# Designing an antibody Fv against a C-type lysozyme inhibitor domain-containing protein

Target, a C-type lysozyme inhibitor domain-containing protein: MAVLTLVCGCVDEPKRAPAPAVTNVAAAPSVAGVYDCAEDGRIQVDLTGAGIRVTEADGSVLELPASPPGQQTRFGEGVSAIVIEGREALYMRGRREPWTCTR

Starting heavy chain (HC) and light chain (LC), each numbered sequentially: VH: EVQLVESGGGLVQPGGSLRLSCAASGFTSNLIGTHWVRQAPGKGLEWVASIYPALGSTYYADSVKGRFTISADTSKNTAYLQMNSLRAEDTAVYYCARRYSGRGGGNLDYWGQGTLVTVSS VL: DIQMTQSPSSLSASVGDRVTITCRASQSIGSDLAWYQQKPGKAPKLLIYSASSLQSGVPSRFSGSRSGTDFTLTISSLQPEDFATYYCQQYYDFESYTFGQGTKVEIK

Backbone model:
């Protein structure tokens, strides 16, 4: 019979993984993914905290906040925007003709 | 079958107004823009106006800016061109046109039959 | 506005001829150029988009090319149904989708 004094009460300190750094949610299935813009190539859409990131085939990146906030169909800032409806996206890149893209 | 049908053309005096309609059917996407292109008798094609309802944006040629207004009723799949302060040089066949969904660019692969607007005293 | 200068304004050709139509943009438009065919009393028909891409259902005798701001539509062997007016159109600037003035291709 032994009485264990736990002045170092961290003896059974659980070796726990850090708060899951991997709790970041993967992109929602309804918007993130690769969209085919036909003759204009492909774009990659990824979720960010307040919006999305669009990566064009040439590596150019455009980050667009949700506009208005709190929804996942319309993203835009300044003269650039993307509207996503189902598997289709209308991607406006500045003052250029919008691209119609599908995934 | 994919179709665009214009209506509302006719004879009008200078300074008058007309409203054209472009009824769309058979399109599967609500993201497609609608464009008006006109052709004066014996002349070439001239872009007039565009609307992208999903973007909330409208665009006009300088020759009609301030006089024409493009709008859309997406529940009716119809775009409209309100033409005010008409002039003799607005006399033309007016086409509506759209790009097929799922292909890039601002090229126009679907066109209506056209509706004639004649502005004459 | 971006001006599109098309040449020639008209030409006469025989069936089997190679026909070339040129369109020049007043500034860089990349490859944002389309070619249309129009027959009397009909709406235009898209032939070429993105300067050189052939629209579905258009015969392979039609081709498009770009050199800088100069764009060319070529019909390699003219057919009877190709007698029409041809237009180029820039769609680089969506605030001014300008067309060339047209090229009428007539029977010699």
């Amino acid at each position: 019979m032994a009485v264990l004094t736990l002045v170092c009460g961290c003896v059974d300190e659980p070796k726990r993984a850090p708060a899951p750094a991997v709790t970041n949610v993967a992109a929602a299935p309804s918007v993130a993914g690769v969209y085919d813009c036909a003759e204009d190539g492909r774009i990659q859409v990824d979720l960010t905290g307040a919006g999305i990131r669009v990566t064009e085939a040439d590596g150019s990146v455009l980050e667009l906040p949700a506009s208005p906030p709190g929804q996942q169909t319309r993203f835009g800032e300044g003269v650039s925007a993307i509207v996503i409806e189902g598997r289709e996206a209308l991607y406006m890149r500045g003052r250029r003709e919008p691209w119609t893209c599908t995934r | 079958e994919v179709q665009l049908v214009e209506s509302g053309g006719g004879l009008v005096q200078p300074g008058g107004s007309l409203r054209l309609s472009c009824a769309a059917s058979g399109f599967t996407s609500n993201l497609i823009g609608t464009h008006w292109v006109r052709q004066a008798p014996g002349k070439g094609l001239e872009w007039v106006a565009s609307i992208y309802p999903a973007l909330g944006s409208t665009y006009y040629a300088d020759s009609v800016k301030g006089r024409f207004t493009i709008s859309a009723d997406t529940s009716k799949n119809t775009a409209y061109l309100q033409m005010n302060s008409l002039r003799a040089e607005d006399t033309a066949v007016y086409y509506c046109a759209r790009r097929y969904s799922g292909r890039g660019g601002g090229n126009l692969d679907y066109w209506g039959q056209g509706t004639l607007v004649t502005v004459s005293s | 506005d971006i001006q599109m200068t098309q040449s020639p304004s008209s030409l006469s050709a025989s069936v089997g001829d190679r026909v070339t139509i040129t369109c020049r943009a007043s500034q860089s438009i990349g490859s944002d150029l389309a070619w249309y065919q129009q027959k009397p009393g009909k709406a235009p028909k898209l032939l070429i988009y993105s300067a050189s891409s052939l629209q579905s259902g258009v015969p392979s005798r039609f081709s498009g090319s770009r050199s800088g701001t100069d764009f060319t539509l070529t019909i390699s062997s003219l057919q009877p149904e190709d007698f029409a007016t041809y237009y180029c159109q820039q769609y680089y600037d969506f605030e001014s989708y300008t067309f060339g003035q047209g090229t009428k291709v007539e029977i010699k």

All structures were computed, and every statement about binding is a prediction from a modelled interface, not a measurement.

## The heavy-chain loops

The first mutant, HC Arg103→Leu, replaced a CDR-H3 arginine that only grazed target Ala38, Glu39 and Thr100. Predicted recognition of the target was poorer, and the complex could not be modelled reliably. A positive charge probably suited this acidic region better than a hydrocarbon side chain.

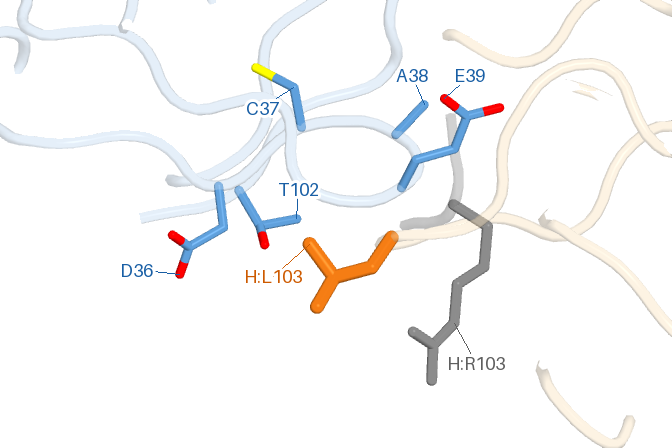
HC Arg103→Leu near target Asp36, Ala38 and Glu39, with the old side chain gray, the new one orange and target residues blue. The close-ups each come from a single predicted structure, whose polar contacts are dashed; some don't hold up in repeat predictions, and the text doesn't count them.

HC Leu31→Ala shortened a CDR-H1 side chain that rested against target Glu85, Glu88, Ala89 and Leu90. Compared with the starting design, it produced looser predicted binding. Again no dependable binding geometry emerged, which suggested that a methyl group could not cover the surface that leucine had.

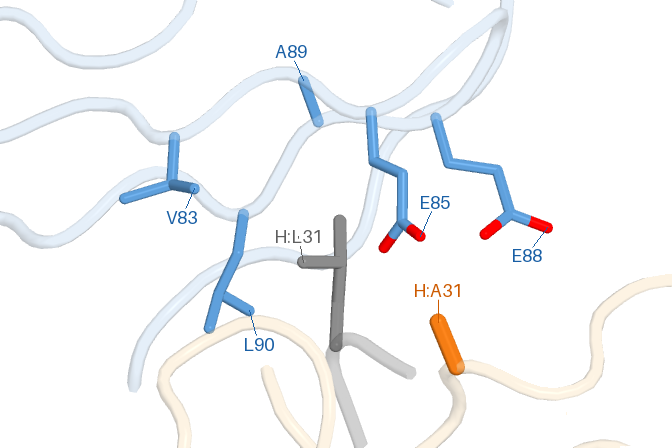
HC Leu31→Ala with target Val83, Glu85, Glu88, Ala89 and Leu90.

HC Ala54→Lys altered a CDR-H2 residue whose backbone hydrogen-bonded to target Arg74. Under this change, computed affinity hardly moved. The backbone bond survived, the lysine formed a salt bridge with target Glu85, and HC Leu55 reached target Val83. Exposed salt bridges often barely repay the cost of displacing water, which may be why this one brought no benefit.

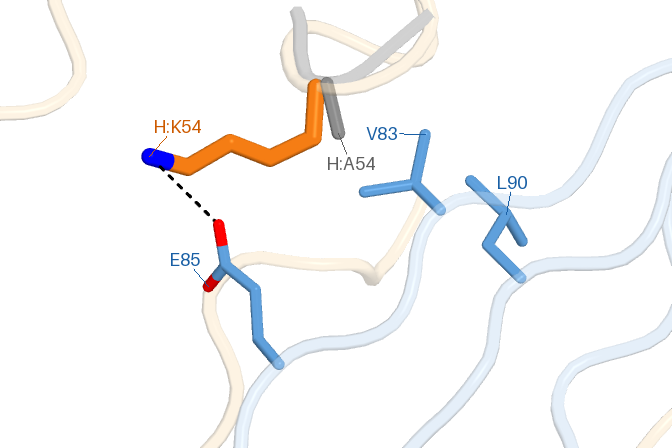
HC Ala54→Lys with target Val83, Glu85 and Leu90.

## The light chain and the target loop around Arg96

LC Phe94→Trp enlarged a CDR-L3 ring that lay against target Met92, Arg95, Arg96 and Glu97. I'd call it a predicted loser for binding the target. The model gave no trustworthy placement for this mutant, perhaps because the indole was too bulky for the site.

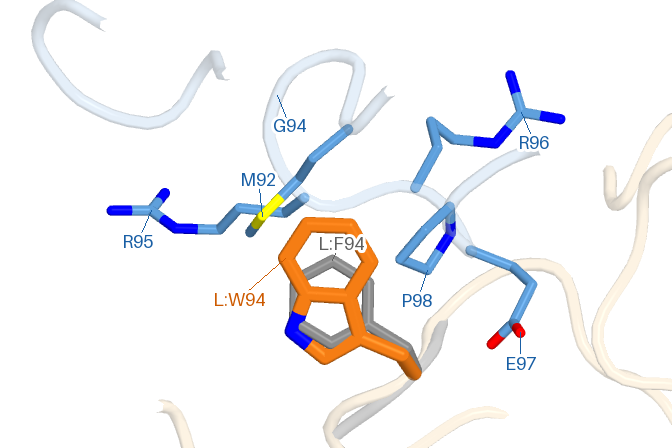
LC Phe94→Trp, overlaid on the earlier complex, with target Met92 and the Gly94 to Pro98 stretch.

LC Asp32→Arg reversed the charge of a CDR-L1 residue that formed a salt bridge with target Arg96. Predicted affinity improved, and this became the best design so far. The arginine paired with target Asp40, and LC Tyr91 gained a hydrogen bond to target Glu39. Meanwhile, LC Tyr49 left target Glu39 and LC Tyr92 left target Arg96. With several target carboxylates nearby, a positive residue was plausibly the better match.

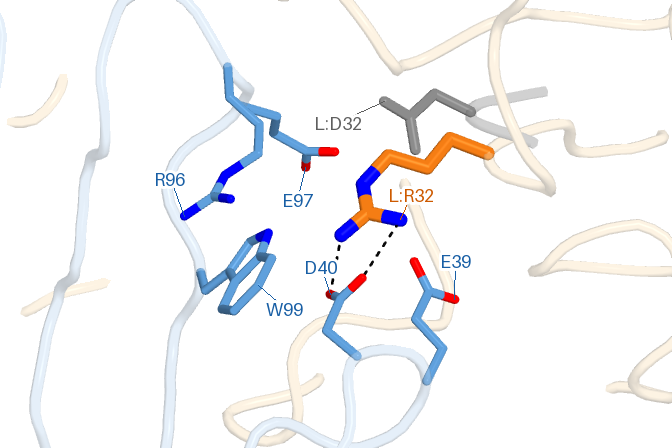
LC Asp32→Arg with target Glu39, Asp40, Arg96 and Glu97.

On that background, LC Phe94→Ser removed the ring, which now contacted target Arg96 and Glu97. With this change, the target was expected to be held more tightly, so it was carried forward. Serine hydrogen-bonded to the backbone of target Arg95 through both its side chain and its main chain. HC Tyr52 also gained a hydrogen bond to target Glu97, and HC Tyr59 met target Met92. A small polar residue apparently let the two backbones approach each other.

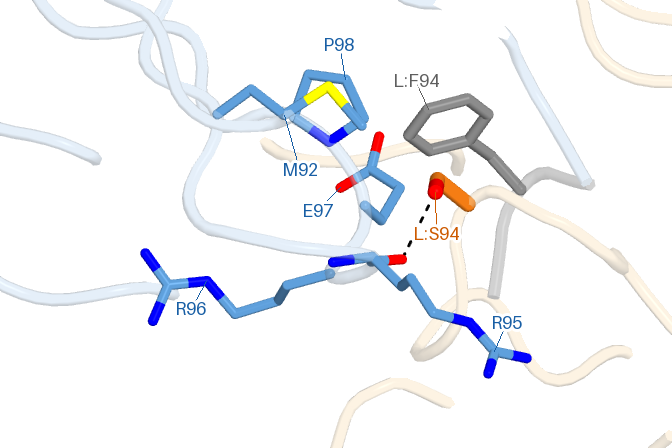
LC Phe94→Ser with target Met92, Arg95, Arg96 and Glu97.

## Contacts of CDR-H1 and CDR-L3

HC Asn30→Ser changed a residue that was by then only brushing target Glu85. In this mutant, predicted recognition of the target was intact but no better, and asparagine stayed. Serine hydrogen-bonded to target Glu85, but water probably competed well for that carboxylate.

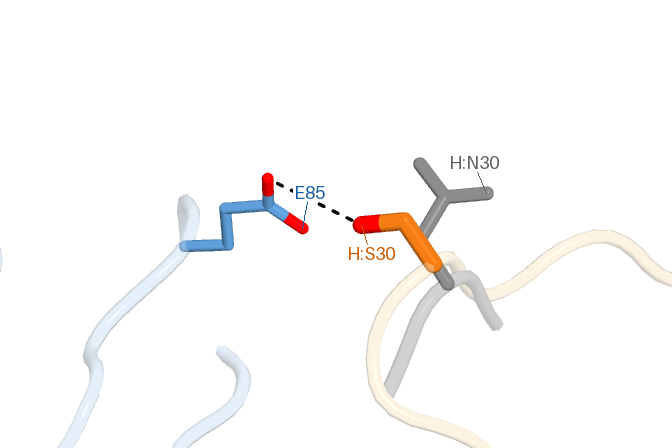
HC Asn30→Ser beside target Glu85.

LC Ser94→Glu replaced the serine bonded to the backbone of target Arg95. Compared with the best design so far, it produced looser modelled binding. Glutamate made no lasting contact with the target, and HC Tyr59 lost target Met92. Despite the neighbouring target arginines, the site seemed to call for a short hydrogen-bond donor, which glutamate is not.

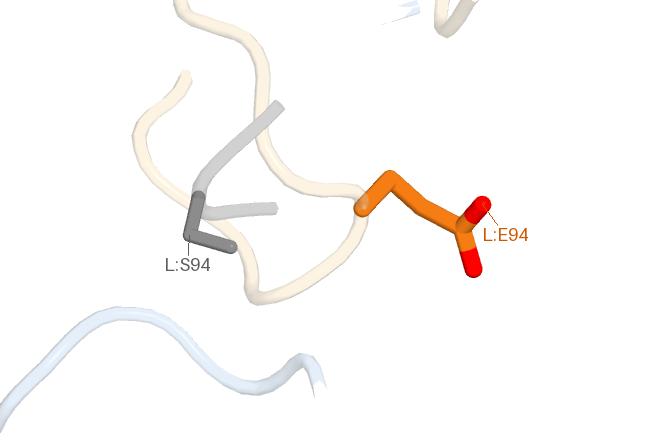
LC Ser94→Glu, with the previous binder overlaid on the new pose and no target residue near enough to show.

HC Leu31→Val put a shorter, β-branched residue in place of the leucine on target Glu85, Glu88, Ala89 and Leu90. Under this change, predicted affinity moved downward. Valine kept no stable contact, and the binder shifted. Hydrogen bonds from HC Ser29 to target Glu88 and from LC Tyr91 to target Glu39 disappeared, as did the contact of HC Tyr52 with target Leu90. Together with the alanine mutant, this implied that leucine's reach mattered as well as its hydrophobicity.

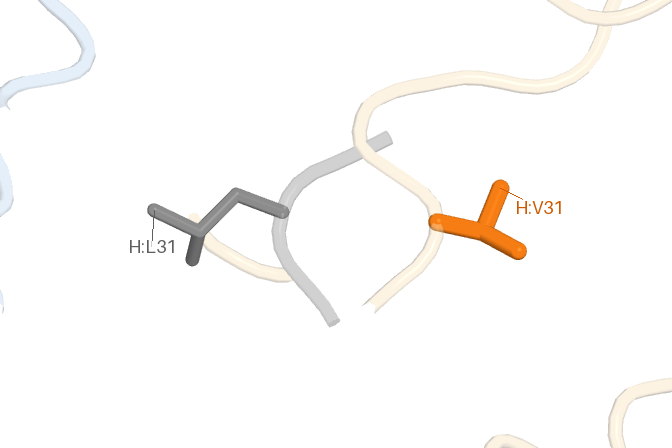
HC Leu31→Val, with the previous binder overlaid on the new pose and no target residue in range.

LC Tyr97→Thr removed a CDR-L3 ring that leaned on target Glu97. I'd call this a loser for binding, as predicted. Threonine scarcely reached the glutamate, so keeping a hydroxyl evidently could not make up for the ring's length and surface.

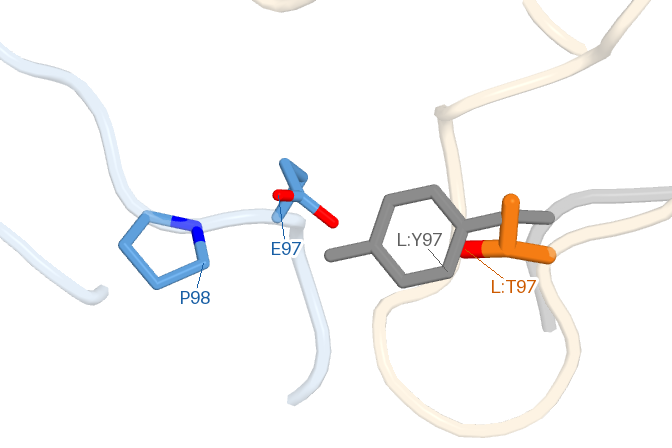
LC Tyr97→Thr with target Glu97 and Pro98.

## Contacts of CDR-H3 and CDR-L3

HC Gly105→Tyr added a ring at a CDR-H3 position in marginal contact with target Glu39. Computed affinity showed no real departure from the best design so far, and glycine was kept. The tyrosine found no consistent partner on the target, so its extra surface seemed to go unused.

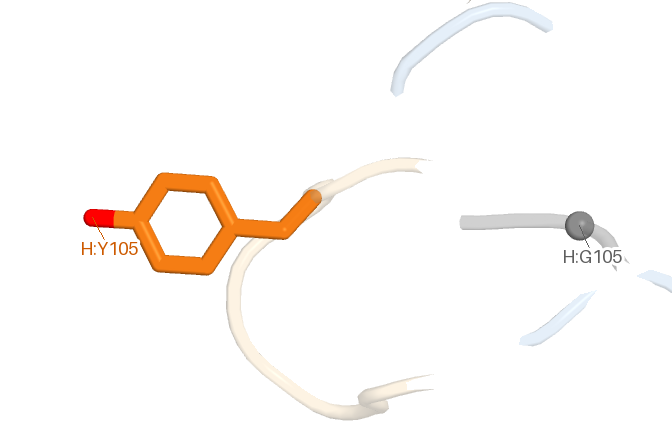
HC Gly105→Tyr, with the previous binder overlaid on the new pose and no target residue close enough to appear.

LC Glu95→Gln neutralized a CDR-L3 residue that touched target Met1, hydrogen-bonded to the backbone of target Ala2 and formed a salt bridge with target Arg95. With this change, the target was expected to be held about equally tightly, and it was not adopted. Glutamine simply lay against target Arg95. The charge and the N-terminal contacts therefore looked dispensable.

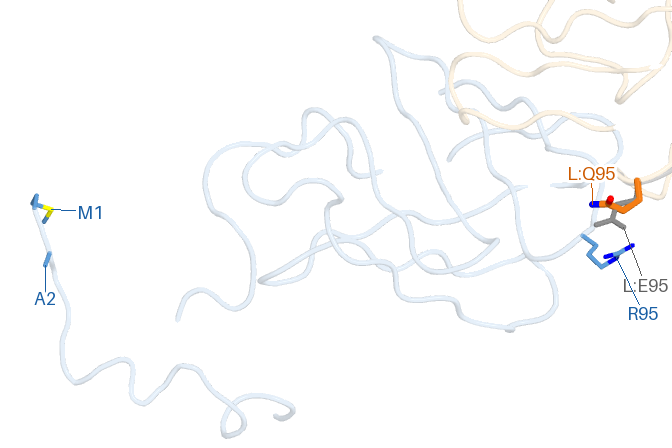
LC Glu95→Gln with target Met1, Ala2 and Arg95.

LC Glu95→Tyr replaced the same glutamate, with its contacts to target Met1, Ala2 and Arg95. Predicted recognition of the target was better, and this became the best design so far. Like glutamine, tyrosine retained only the contact with target Arg95. Since neutralization alone had not helped, the gain likely came from the ring, which can offer arginine a broad face and a cation–π interaction.

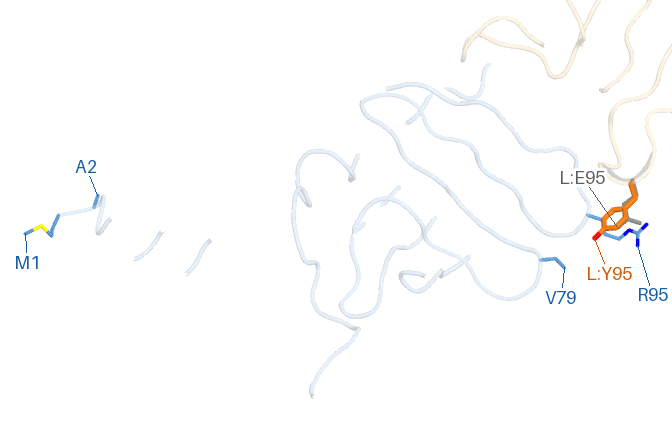
LC Glu95→Tyr with target Met1, Ala2, Val79 and Arg95.

HC Asn107→Gln lengthened a CDR-H3 residue that had no persistent contact with the target. Compared with the best design so far, it produced tighter predicted binding and was kept. Glutamine did not engage the target either. However, HC Arg99 now lay against target Glu97 and hydrogen-bonded to the backbone of target Pro98, while HC Leu55 reached target Ala81. LC Ser50 and LC Tyr91 lost contacts with target Glu39. The effect was presumably indirect, perhaps through the shape of CDR-H3.

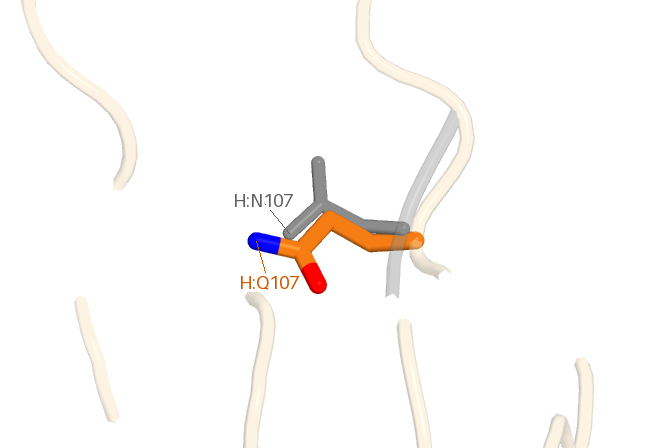
HC Asn107→Gln, with the previous binder overlaid on the new pose and no target residue nearby to show.

HC Gly102→Tyr introduced a ring where glycine had just skimmed target Thr100. Under this change, predicted affinity fell sharply, and it was discarded. The tyrosine contacted target Glu88, Thr100 and Thr102, while HC Tyr52 gained target Leu90 and LC Tyr91 regained target Glu39. But HC Arg103 lost its packing and salt bridge with target Asp36, and HC Arg99 came away from target Glu97. The ring probably displaced the loop, costing more than its own contacts supplied.

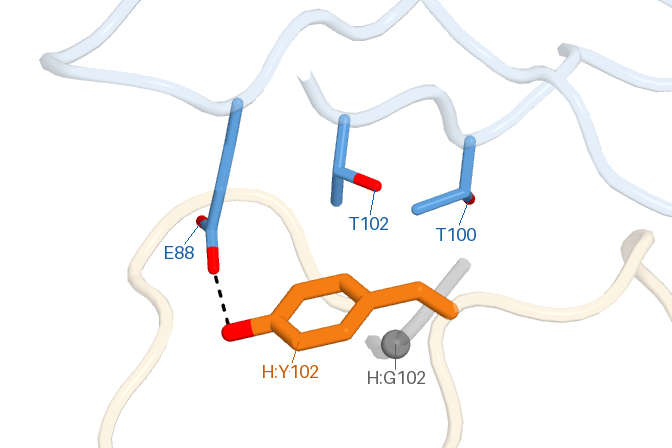
HC Gly102→Tyr with target Glu88, Thr100 and Thr102.

## The resulting interface

The best design overall combined LC Asp32→Arg + LC Phe94→Ser + LC Glu95→Tyr + HC Asn107→Gln. Its interface was modelled with confidence, and its predicted binding was far better than at the start.

Final sequences: VH: EVQLVESGGGLVQPGGSLRLSCAASGFTSNLIGTHWVRQAPGKGLEWVASIYPALGSTYYADSVKGRFTISADTSKNTAYLQMNSLRAEDTAVYYCARRYSGRGGGQLDYWGQGTLVTVSS VL: DIQMTQSPSSLSASVGDRVTITCRASQSIGSRLAWYQQKPGKAPKLLIYSASSLQSGVPSRFSGSRSGTDFTLTISSLQPEDFATYYCQQYYDSYSYTFGQGTKVEIK

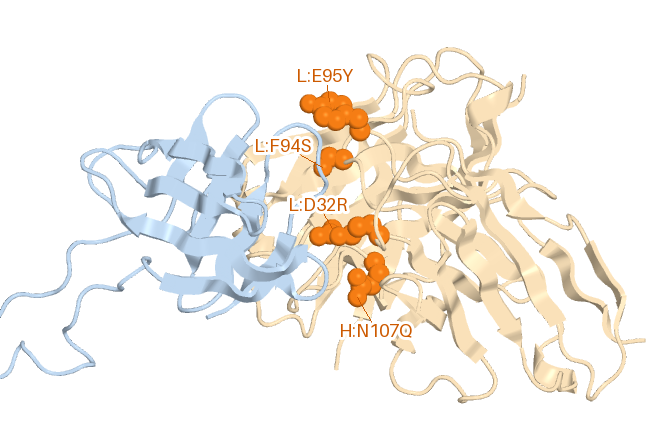
The final complex, with the target pale blue, the binder pale orange and the changed side chains as orange spheres.

The predictions favored positive charge facing the target's acidic residues. In the final model, HC Arg103 paired with target Asp36, HC Arg99 with target Glu97, and LC Arg32 with target Asp40 and Glu97. Glutamine was preferred to asparagine at HC position 107, apparently as support for the loop.

Along the target's Arg95 to Pro98 loop, they favored a small hydrogen-bond donor at LC position 94 and aromatic rings at LC positions 95 and 97. The patch around target Ala89, Leu90 and Met92 suited leucine at HC position 31, accompanied by HC Leu55 and HC Tyr59.

They disfavored shortening HC Leu31 or LC Tyr97, replacing HC Arg103 with a hydrophobic residue, putting bulk or negative charge at LC position 94 and, most strongly, adding a ring at HC Gly102. Extra polar contacts with target Glu85 brought no predicted gain, so a new contact was not in itself a reason to keep a change.